# Fitting a helical minibinder to an Hpt domain

A single phenylalanine sits among the leucines, isoleucines and charged side chains of a helical site on the target, an Hpt domain-containing protein from Micrococcaceae. The binder is a 63-residue miniprotein with two helices.

Target sequence: MPLVDASILQDLEQELNGSELAVRFAQDYAALWELRYTRLAAAVQSQDRAAALDAIISLKITSKMIGGLRLARLAETLETVIRQGDFGRGQELMERVADHGDRTVEELQVSYIHPEERLGKEPDAPPGC

Starting binder: SELEKEVRFFKLMLNASESLIISFRSLLRDSSSSDESSDIFKQLVKLFNRFVKSVREELKREQ

The predicted pose of the binder on its target:
Amino acid sequence: MPLVDASILQDLEQELNGSELAVRFAQDYAALWELRYTRLAAAVQSQDRAAALDAIISLKITSKMIGGLRLARLAETLETVIRQGDFGRGQELMERVADHGDRTVEELQVSYIHPEERLGKEPDAPPGC
Amino acid sequence: SELEKEVRFFKLMLNASESLIISFRSLLRDSSSSDESSDIFKQLVKLFNRFVKSVREELKREQ
């Protein structure tokens, strides 16, 4: 089962009446993943419940918007654990969060942002500058 | 209180909106005409509304 639900991104494109902003949003999600993970990991490490919950909810919302439903579900599990104050369990979950996030970003890049599985389209379109 | 809920809503919006803002700036920078800018703005409004809905759902779940 894929980590990214393509039907979510297709619904977003239909709502937006075009794909350009949806693709940009997915690109920026992928680019921000390391920062979001770093913020979350630091908050969990320091046992800062408020900061951790803010980072978890931000991750959950943005992941749902790009179809990253498995990462969003893992974020909900982490949210529950952190609300209970169980930072030991929270820290244990962080390895799975990192793995799911890395895989979600890779799947977005391969399957949605670059729809050809190889990056074979670059010679025919100049970047917008 | 209602004020605390509104502050929480605003905080969640700010924390989650980084991708939206970056995408908006990037699209406007790449836009070459006012017609493209108007279309991009309409798309951004729709994306923002979907984002607001997601944040409101999270705020309800927290209660």

Nothing here was measured: all structures and binding effects are computational predictions. Each round mutates the baseline, the best binder so far.

## Scattered positions on both helices

Q: Could Ser26→Asn boost the binder's predicted affinity?

A: No, it likely stays level. Neither the starting binder nor this helix 1 variant settles into a reliable pose, so there are no contacts to compare. Ser26 stays.

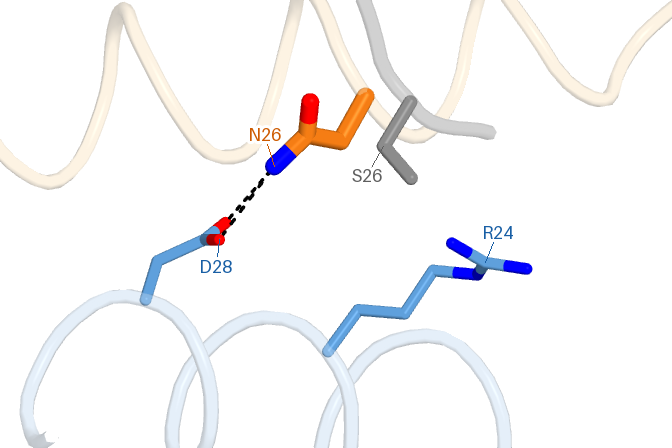
Ser26→Asn near target Arg24 and Asp28, with the old side chain gray, the new one orange and target residues blue. Only one of the repeated predictions is pictured each time, with dashes for its possible hydrogen bonds; a bond that most other predictions lack is treated as absent in the text.

Q: Does Arg61→His strengthen or weaken the modelled complex?

A: It does neither. The baseline's placement is uncertain, and the shorter, mostly neutral histidine on helix 2 finds no consistent partner on the target. Arg61 stays.

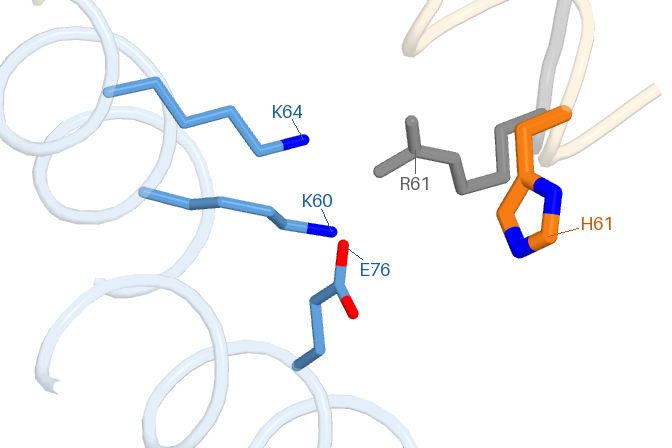
Arg61→His near target Lys60, Lys64 and Glu76.

Q: Can you tell whether Leu12→Ile improves or worsens predicted binding?

A: It improves it. The binder now has a defined pose, with Ile12 on helix 1 resting against target Asp54 and Ile57. Isoleucine branches closer to the backbone than leucine, which may suit this surface. This variant becomes the baseline.

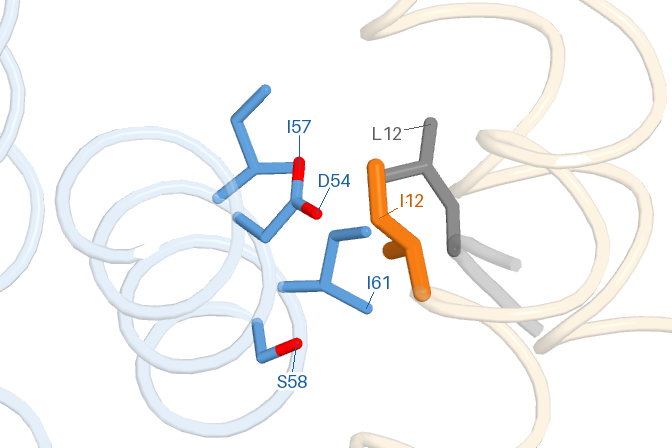
Leu12→Ile near target Asp54, Ile57, Ser58 and Ile61.

## The middle of helix 2

Q: In your opinion, does Arg50→Tyr push predicted affinity up or down?

A: Down. Arginine lies against target Leu12 and Met65 and forms a salt bridge with target Glu15. With tyrosine the pose becomes uncertain, plausibly because a neutral ring cannot replace that charge pairing. Arg50 stays.

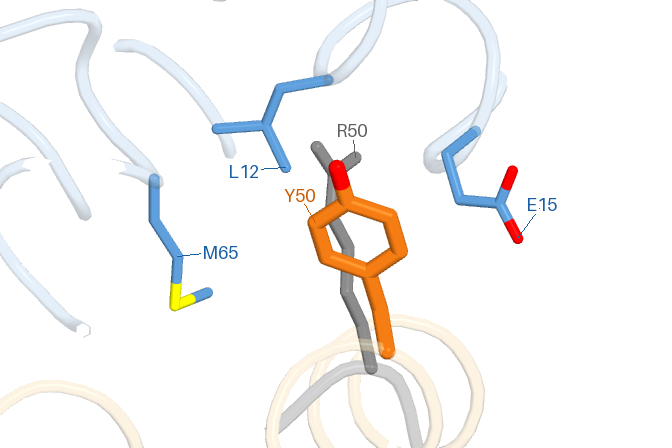
Arg50→Tyr near target Leu12, Glu15 and Met65.

Q: Is the Phe51→Tyr variant predicted to outperform the baseline at binding?

A: No, it underperforms. Phenylalanine nestles among target Phe25, Ile61, Thr62 and Met65, whereas the variant has no dependable placement. The added hydroxyl may be hard to accommodate with the side chains currently around it. The baseline stands.

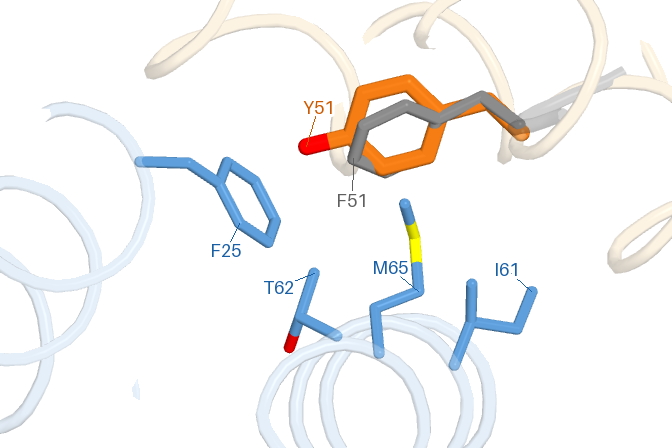
Phe51→Tyr near target Phe25, Ile61, Thr62 and Met65.

## Toward the ends of the helices

Q: Up, down or flat: how does Ile22→Tyr + Glu58→Tyr affect predicted binding?

A: Down, sharply. On helix 1, Ile22 touches target Asp28. On helix 2, Glu58 lies along target Ile57, Lys60 and Ile61 and forms salt bridges with Lys60 and Lys64. The variant loses its defined pose. Added bulk or lost charge could be responsible, but the two mutations cannot be separated here. Both are dropped.

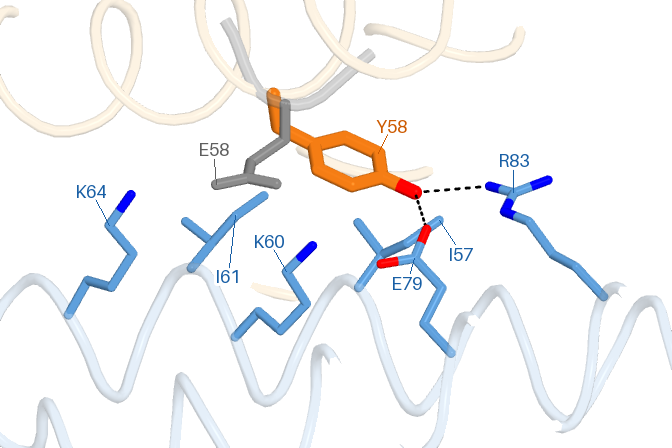
Glu58→Tyr near target Ile57, Lys60, Ile61, Lys64, Glu79 and Arg83.

Q: Could Leu27→Ile raise predicted affinity?

A: No, it likely stays level. Leucine on helix 1 touches target Glu20 and Leu21, while isoleucine keeps only Leu21, and binder Ser23 loses contact with target Arg24. These contacts seem to matter little, and Leu27 stays.

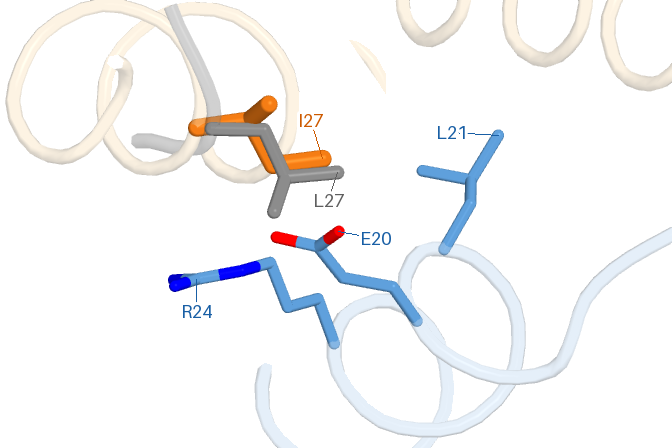
Leu27→Ile near target Glu20, Leu21 and Arg24.

## Facing the target's lysines

Q: Does Glu58→Leu strengthen or weaken the modelled complex?

A: It weakens it greatly, and the pose becomes unreliable. Leucine might suit target Ile57 and Ile61, but it cannot pair with Lys60 and Lys64 as glutamate does. Nonpolar packing alone appears insufficient, so Glu58 stays.

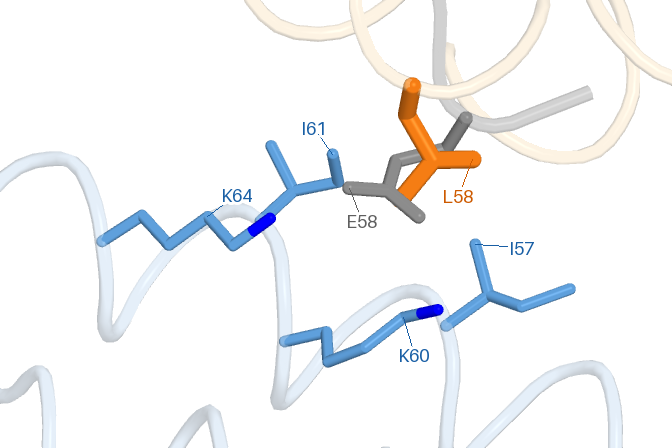
Glu58→Leu near target Ile57, Lys60, Ile61 and Lys64.

Q: Would you say Glu58→Asp improves or worsens predicted binding?

A: It worsens it, though less than leucine does. Aspartate keeps the charge but is one carbon shorter, and the pose is again uncertain. The position probably needs both a negative charge and enough length to reach the target's lysines. Glu58 stays.

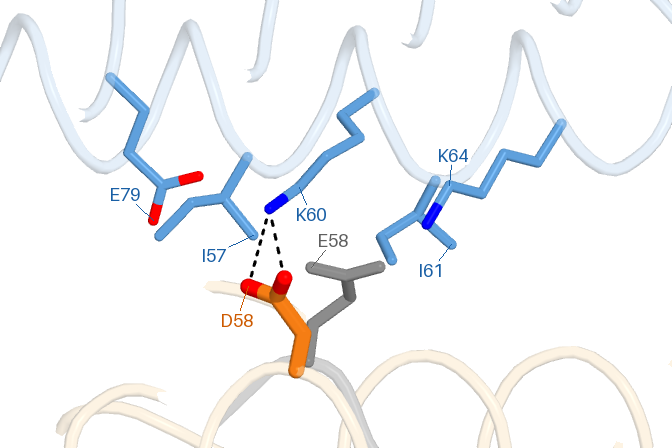
Glu58→Asp near target Ile57, Lys60, Ile61, Lys64 and Glu79.

## Along the face of helix 1

Q: Which way do you expect Ser23→Glu to push affinity?

A: Up, by prediction. Serine touches target Arg24 and hydrogen-bonds to its backbone and to Asp28. Glutamate instead lies against target Leu21 and Arg24 and forms a salt bridge with the arginine. That pairing seems to outweigh the nearby like charge of Asp28 and the loss of binder Leu27's contact with target Leu21. Glu23 joins the baseline.

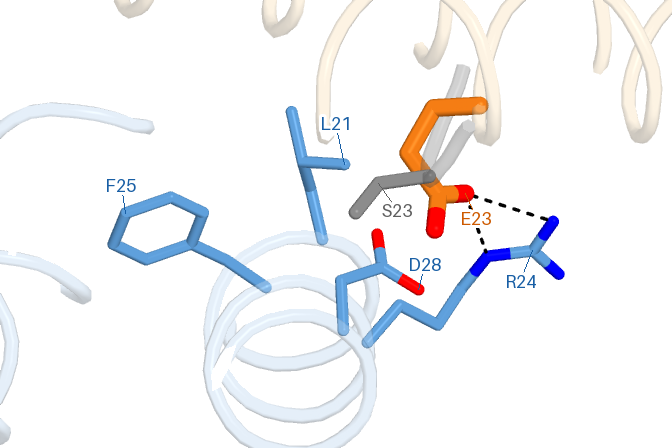
Ser23→Glu near target Leu21, Arg24, Phe25 and Asp28.

Q: Does the Ala16→Pro variant outperform the baseline in predicted binding?

A: No, it falls far short. Alanine sits against target Ser58, and its backbone hydrogen-bonds to target Arg36. Proline lacks the amide hydrogen a helix relies on and probably distorts this stretch, leaving no trustworthy pose. Ala16 stays.

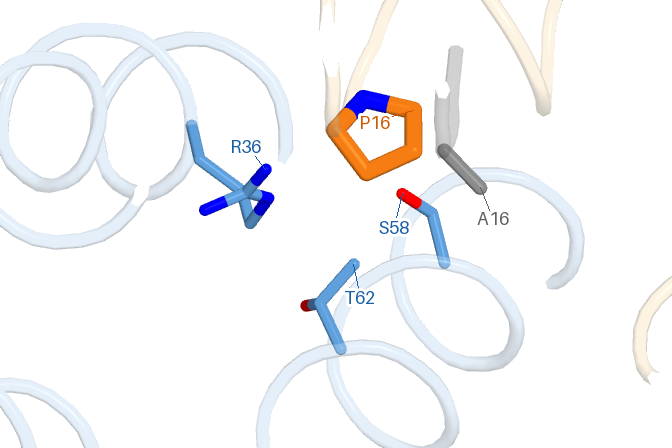
Ala16→Pro near target Arg36, Ser58 and Thr62.

Q: Up, down or flat: what does Ser17→Gln do to predicted binding?

A: Down, steeply. Serine only grazes target Arg36, yet with glutamine the binder has no settled placement. The contacts do not explain so large a loss. Ser17 stays.

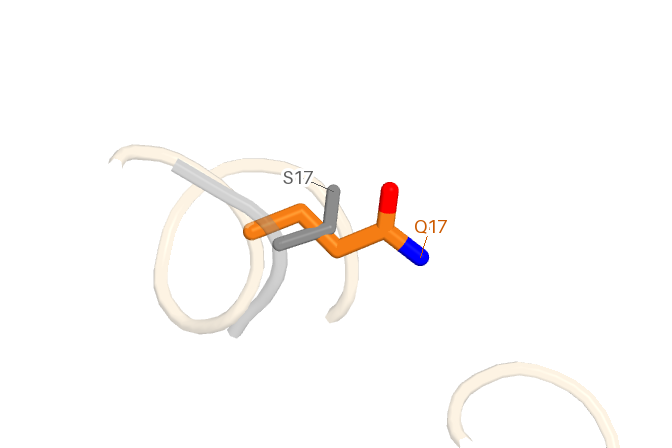
Ser17→Gln, with no target residue close enough to be drawn.

## Around the target's phenylalanine

Q: Could Glu23→Ala + Phe51→Tyr boost predicted affinity?

A: No, it likely reduces it greatly, and the pose becomes uncertain. Alanine cannot make Glu23's salt bridge to target Arg24, while tyrosine alters the ring that meets target Phe25, Ile61, Thr62 and Met65. Both could contribute, and neither is kept.

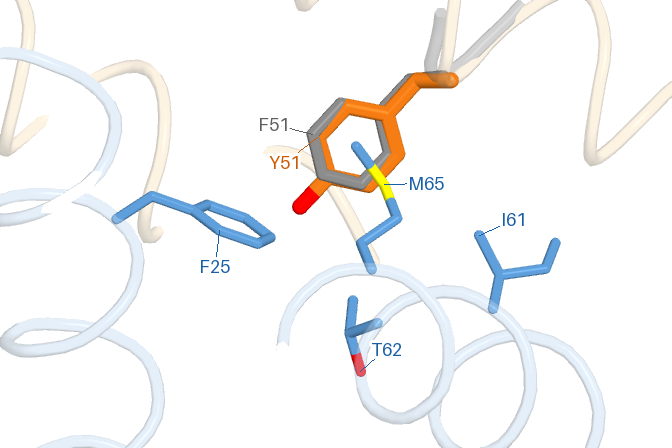
Phe51→Tyr near target Phe25, Ile61, Thr62 and Met65.

## The charged rim

Q: Does Asn15→Gln strengthen or weaken the modelled complex?

A: It strengthens it. This helix 1 position keeps its backbone hydrogen bond to target Arg36 and trades a hydrogen bond with Arg39 for packing against it. Binder Glu18 also gains a salt bridge to target Arg36, so the benefit may be partly indirect. Gln15 joins the baseline.

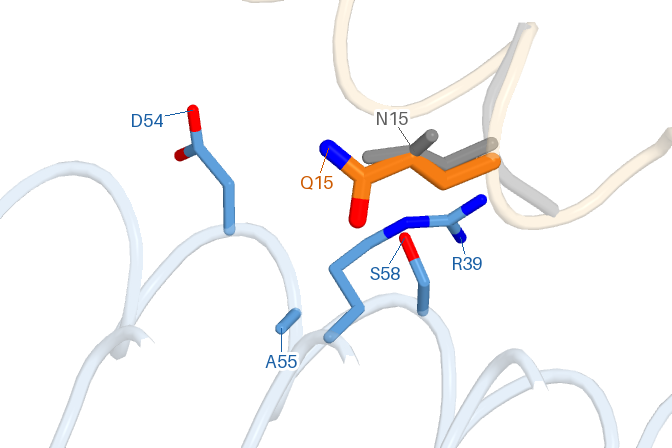
Asn15→Gln near target Arg39, Asp54, Ala55 and Ser58.

Q: Can you tell whether Arg8→His improves or worsens predicted binding?

A: It worsens it. Arginine on helix 1 packs against target Asp54 and forms a salt bridge with it, despite lying near target Arg83. Histidine offers only a hydrogen bond to Asp54. Binder Gln15 and Glu58 gain some packing, but binder Phe51 and Ser54 lose touch with target Ile61, and Phe51 with Thr62 too. The salt bridge may help seat both helices, and Arg8 stays.

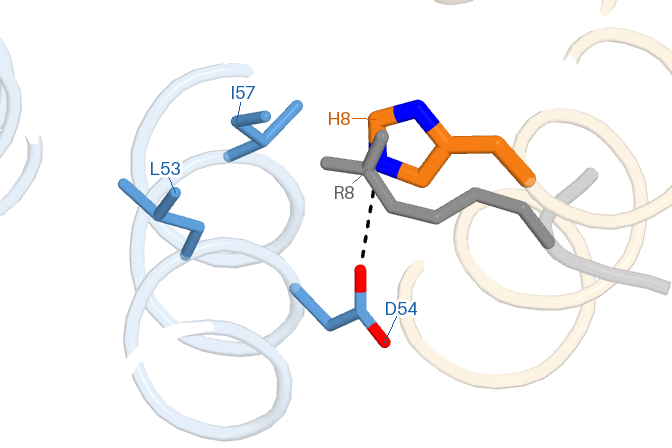
Arg8→His near target Leu53, Asp54 and Ile57.

Q: In your view, does Glu62→Met move predicted affinity up or down?

A: Down. Glutamate at the end of helix 2 forms a salt bridge with target Arg83, although target Glu79 is close. Methionine still touches Arg83, adds a backbone hydrogen bond to it and reaches target Ile57, but these apparently do not repay the lost charge pair. Glu62 stays.

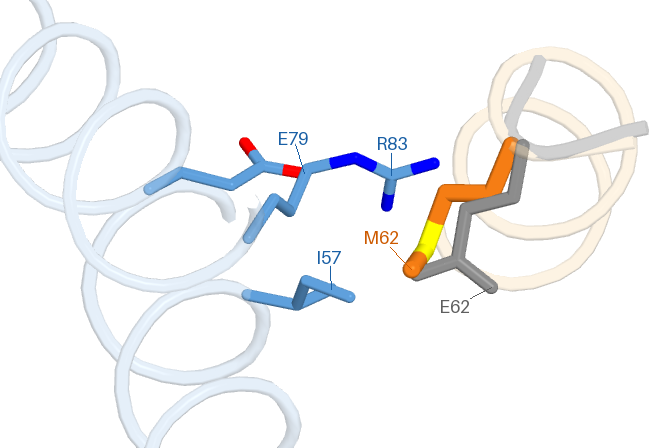
Glu62→Met near target Ile57, Glu79 and Arg83.

## The nonpolar center

Q: Is the Leu47→Ile + Phe51→Tyr variant predicted to outperform the baseline?

A: Yes, it outperforms. On helix 2, position 47 keeps target Phe25 and exchanges Leu21 for Leu16. Tyr51 keeps target Ile61 and Met65 but gives up Phe25 and Thr62, while binder Leu20, Glu23 and Leu44 all gain contact with Phe25.

This repacking may explain why tyrosine is now accommodated. However, Ile47 is never tried alone and the baseline has changed since the earlier tyrosine rounds, so neither mutation gets sole credit. Both are carried forward.

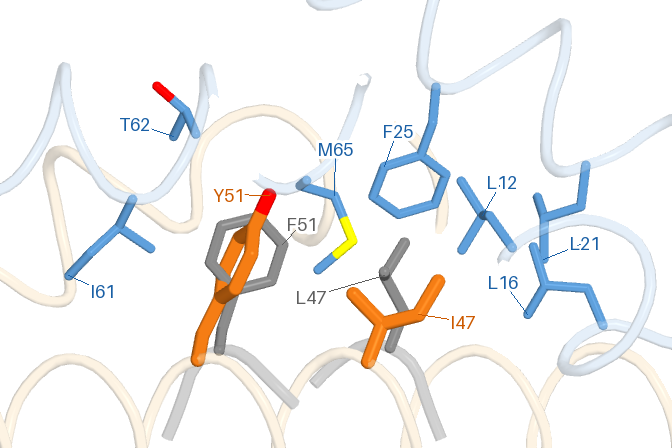
Leu47→Ile + Phe51→Tyr near target Leu12, Leu16, Leu21, Phe25, Ile61, Thr62 and Met65.

Q: Up, down or flat: how does Ser19→Leu affect predicted binding?

A: Down, by a wide margin. Serine on helix 1 touches target Phe25 and Asp28, and leucine adds Tyr29, Leu32 and Thr62. Binder Ile22 and Arg50 gain packing too. But binder Ala16 loses its hydrogen bond to target Arg36, binder Glu18 leaves target Leu32, and binder Glu58 leaves target Ile61. The larger side chain probably wedges the binder out of position. Ser19 stays.

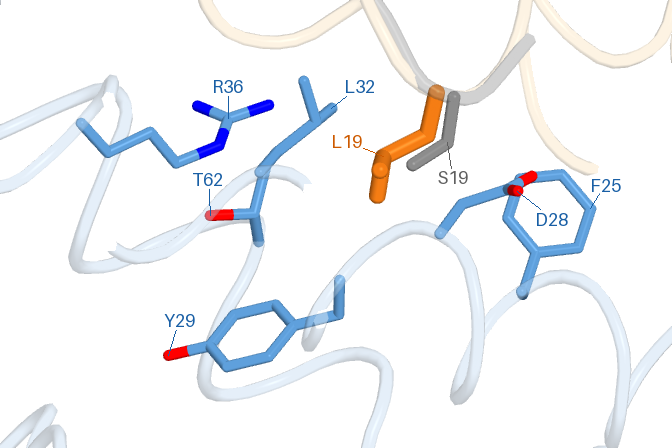
Ser19→Leu near target Phe25, Asp28, Tyr29, Leu32, Arg36 and Thr62.

## The whole interface

The best design carries Leu12→Ile + Asn15→Gln + Ser23→Glu + Leu47→Ile + Phe51→Tyr. It is predicted to bind far better than the starting binder, with a well-defined interface.

Final binder: SELEKEVRFFKIMLQASESLIIEFRSLLRDSSSSDESSDIFKQLVKIFNRYVKSVREELKREQ

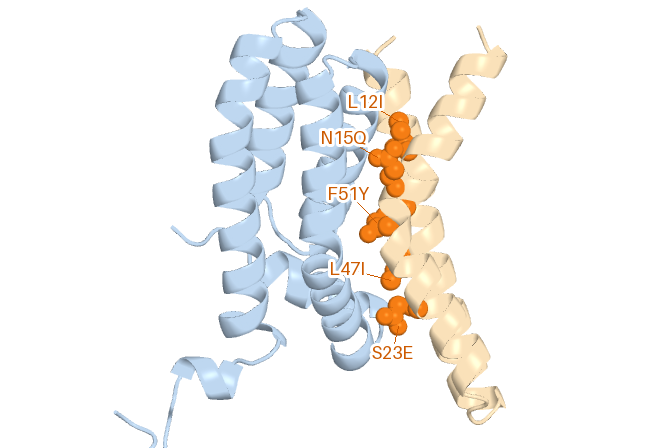
The final complex, with the target pale blue, the binder pale orange and side chains that differ from the start as orange spheres.

At the center, the predictions favor nonpolar packing. Binder Leu20, Leu44 and Ile47 gather around target Phe25, binder Tyr51 and Val55 cover target Ile61, and binder Ile12 meets target Ile57. Tyrosine at 51 is favored only in the design that also has Ile47.

Around that center, they favor long side chains with complementary charge. Binder Arg8 and Arg50 pair with target Asp54 and Glu15, while binder Glu23, Glu58 and Glu62 pair with target Arg24, Lys60 and Arg83, respectively. Target Arg36 and Arg39 are met by binder Glu18 and by neutral, polar Gln15.

The predictions argue against removing those charges, shortening Glu58, placing proline at binder position 16, or enlarging the serines at 17 and 19. Extra contacts appear to be a poor trade when they cost a salt bridge or displace their neighbors.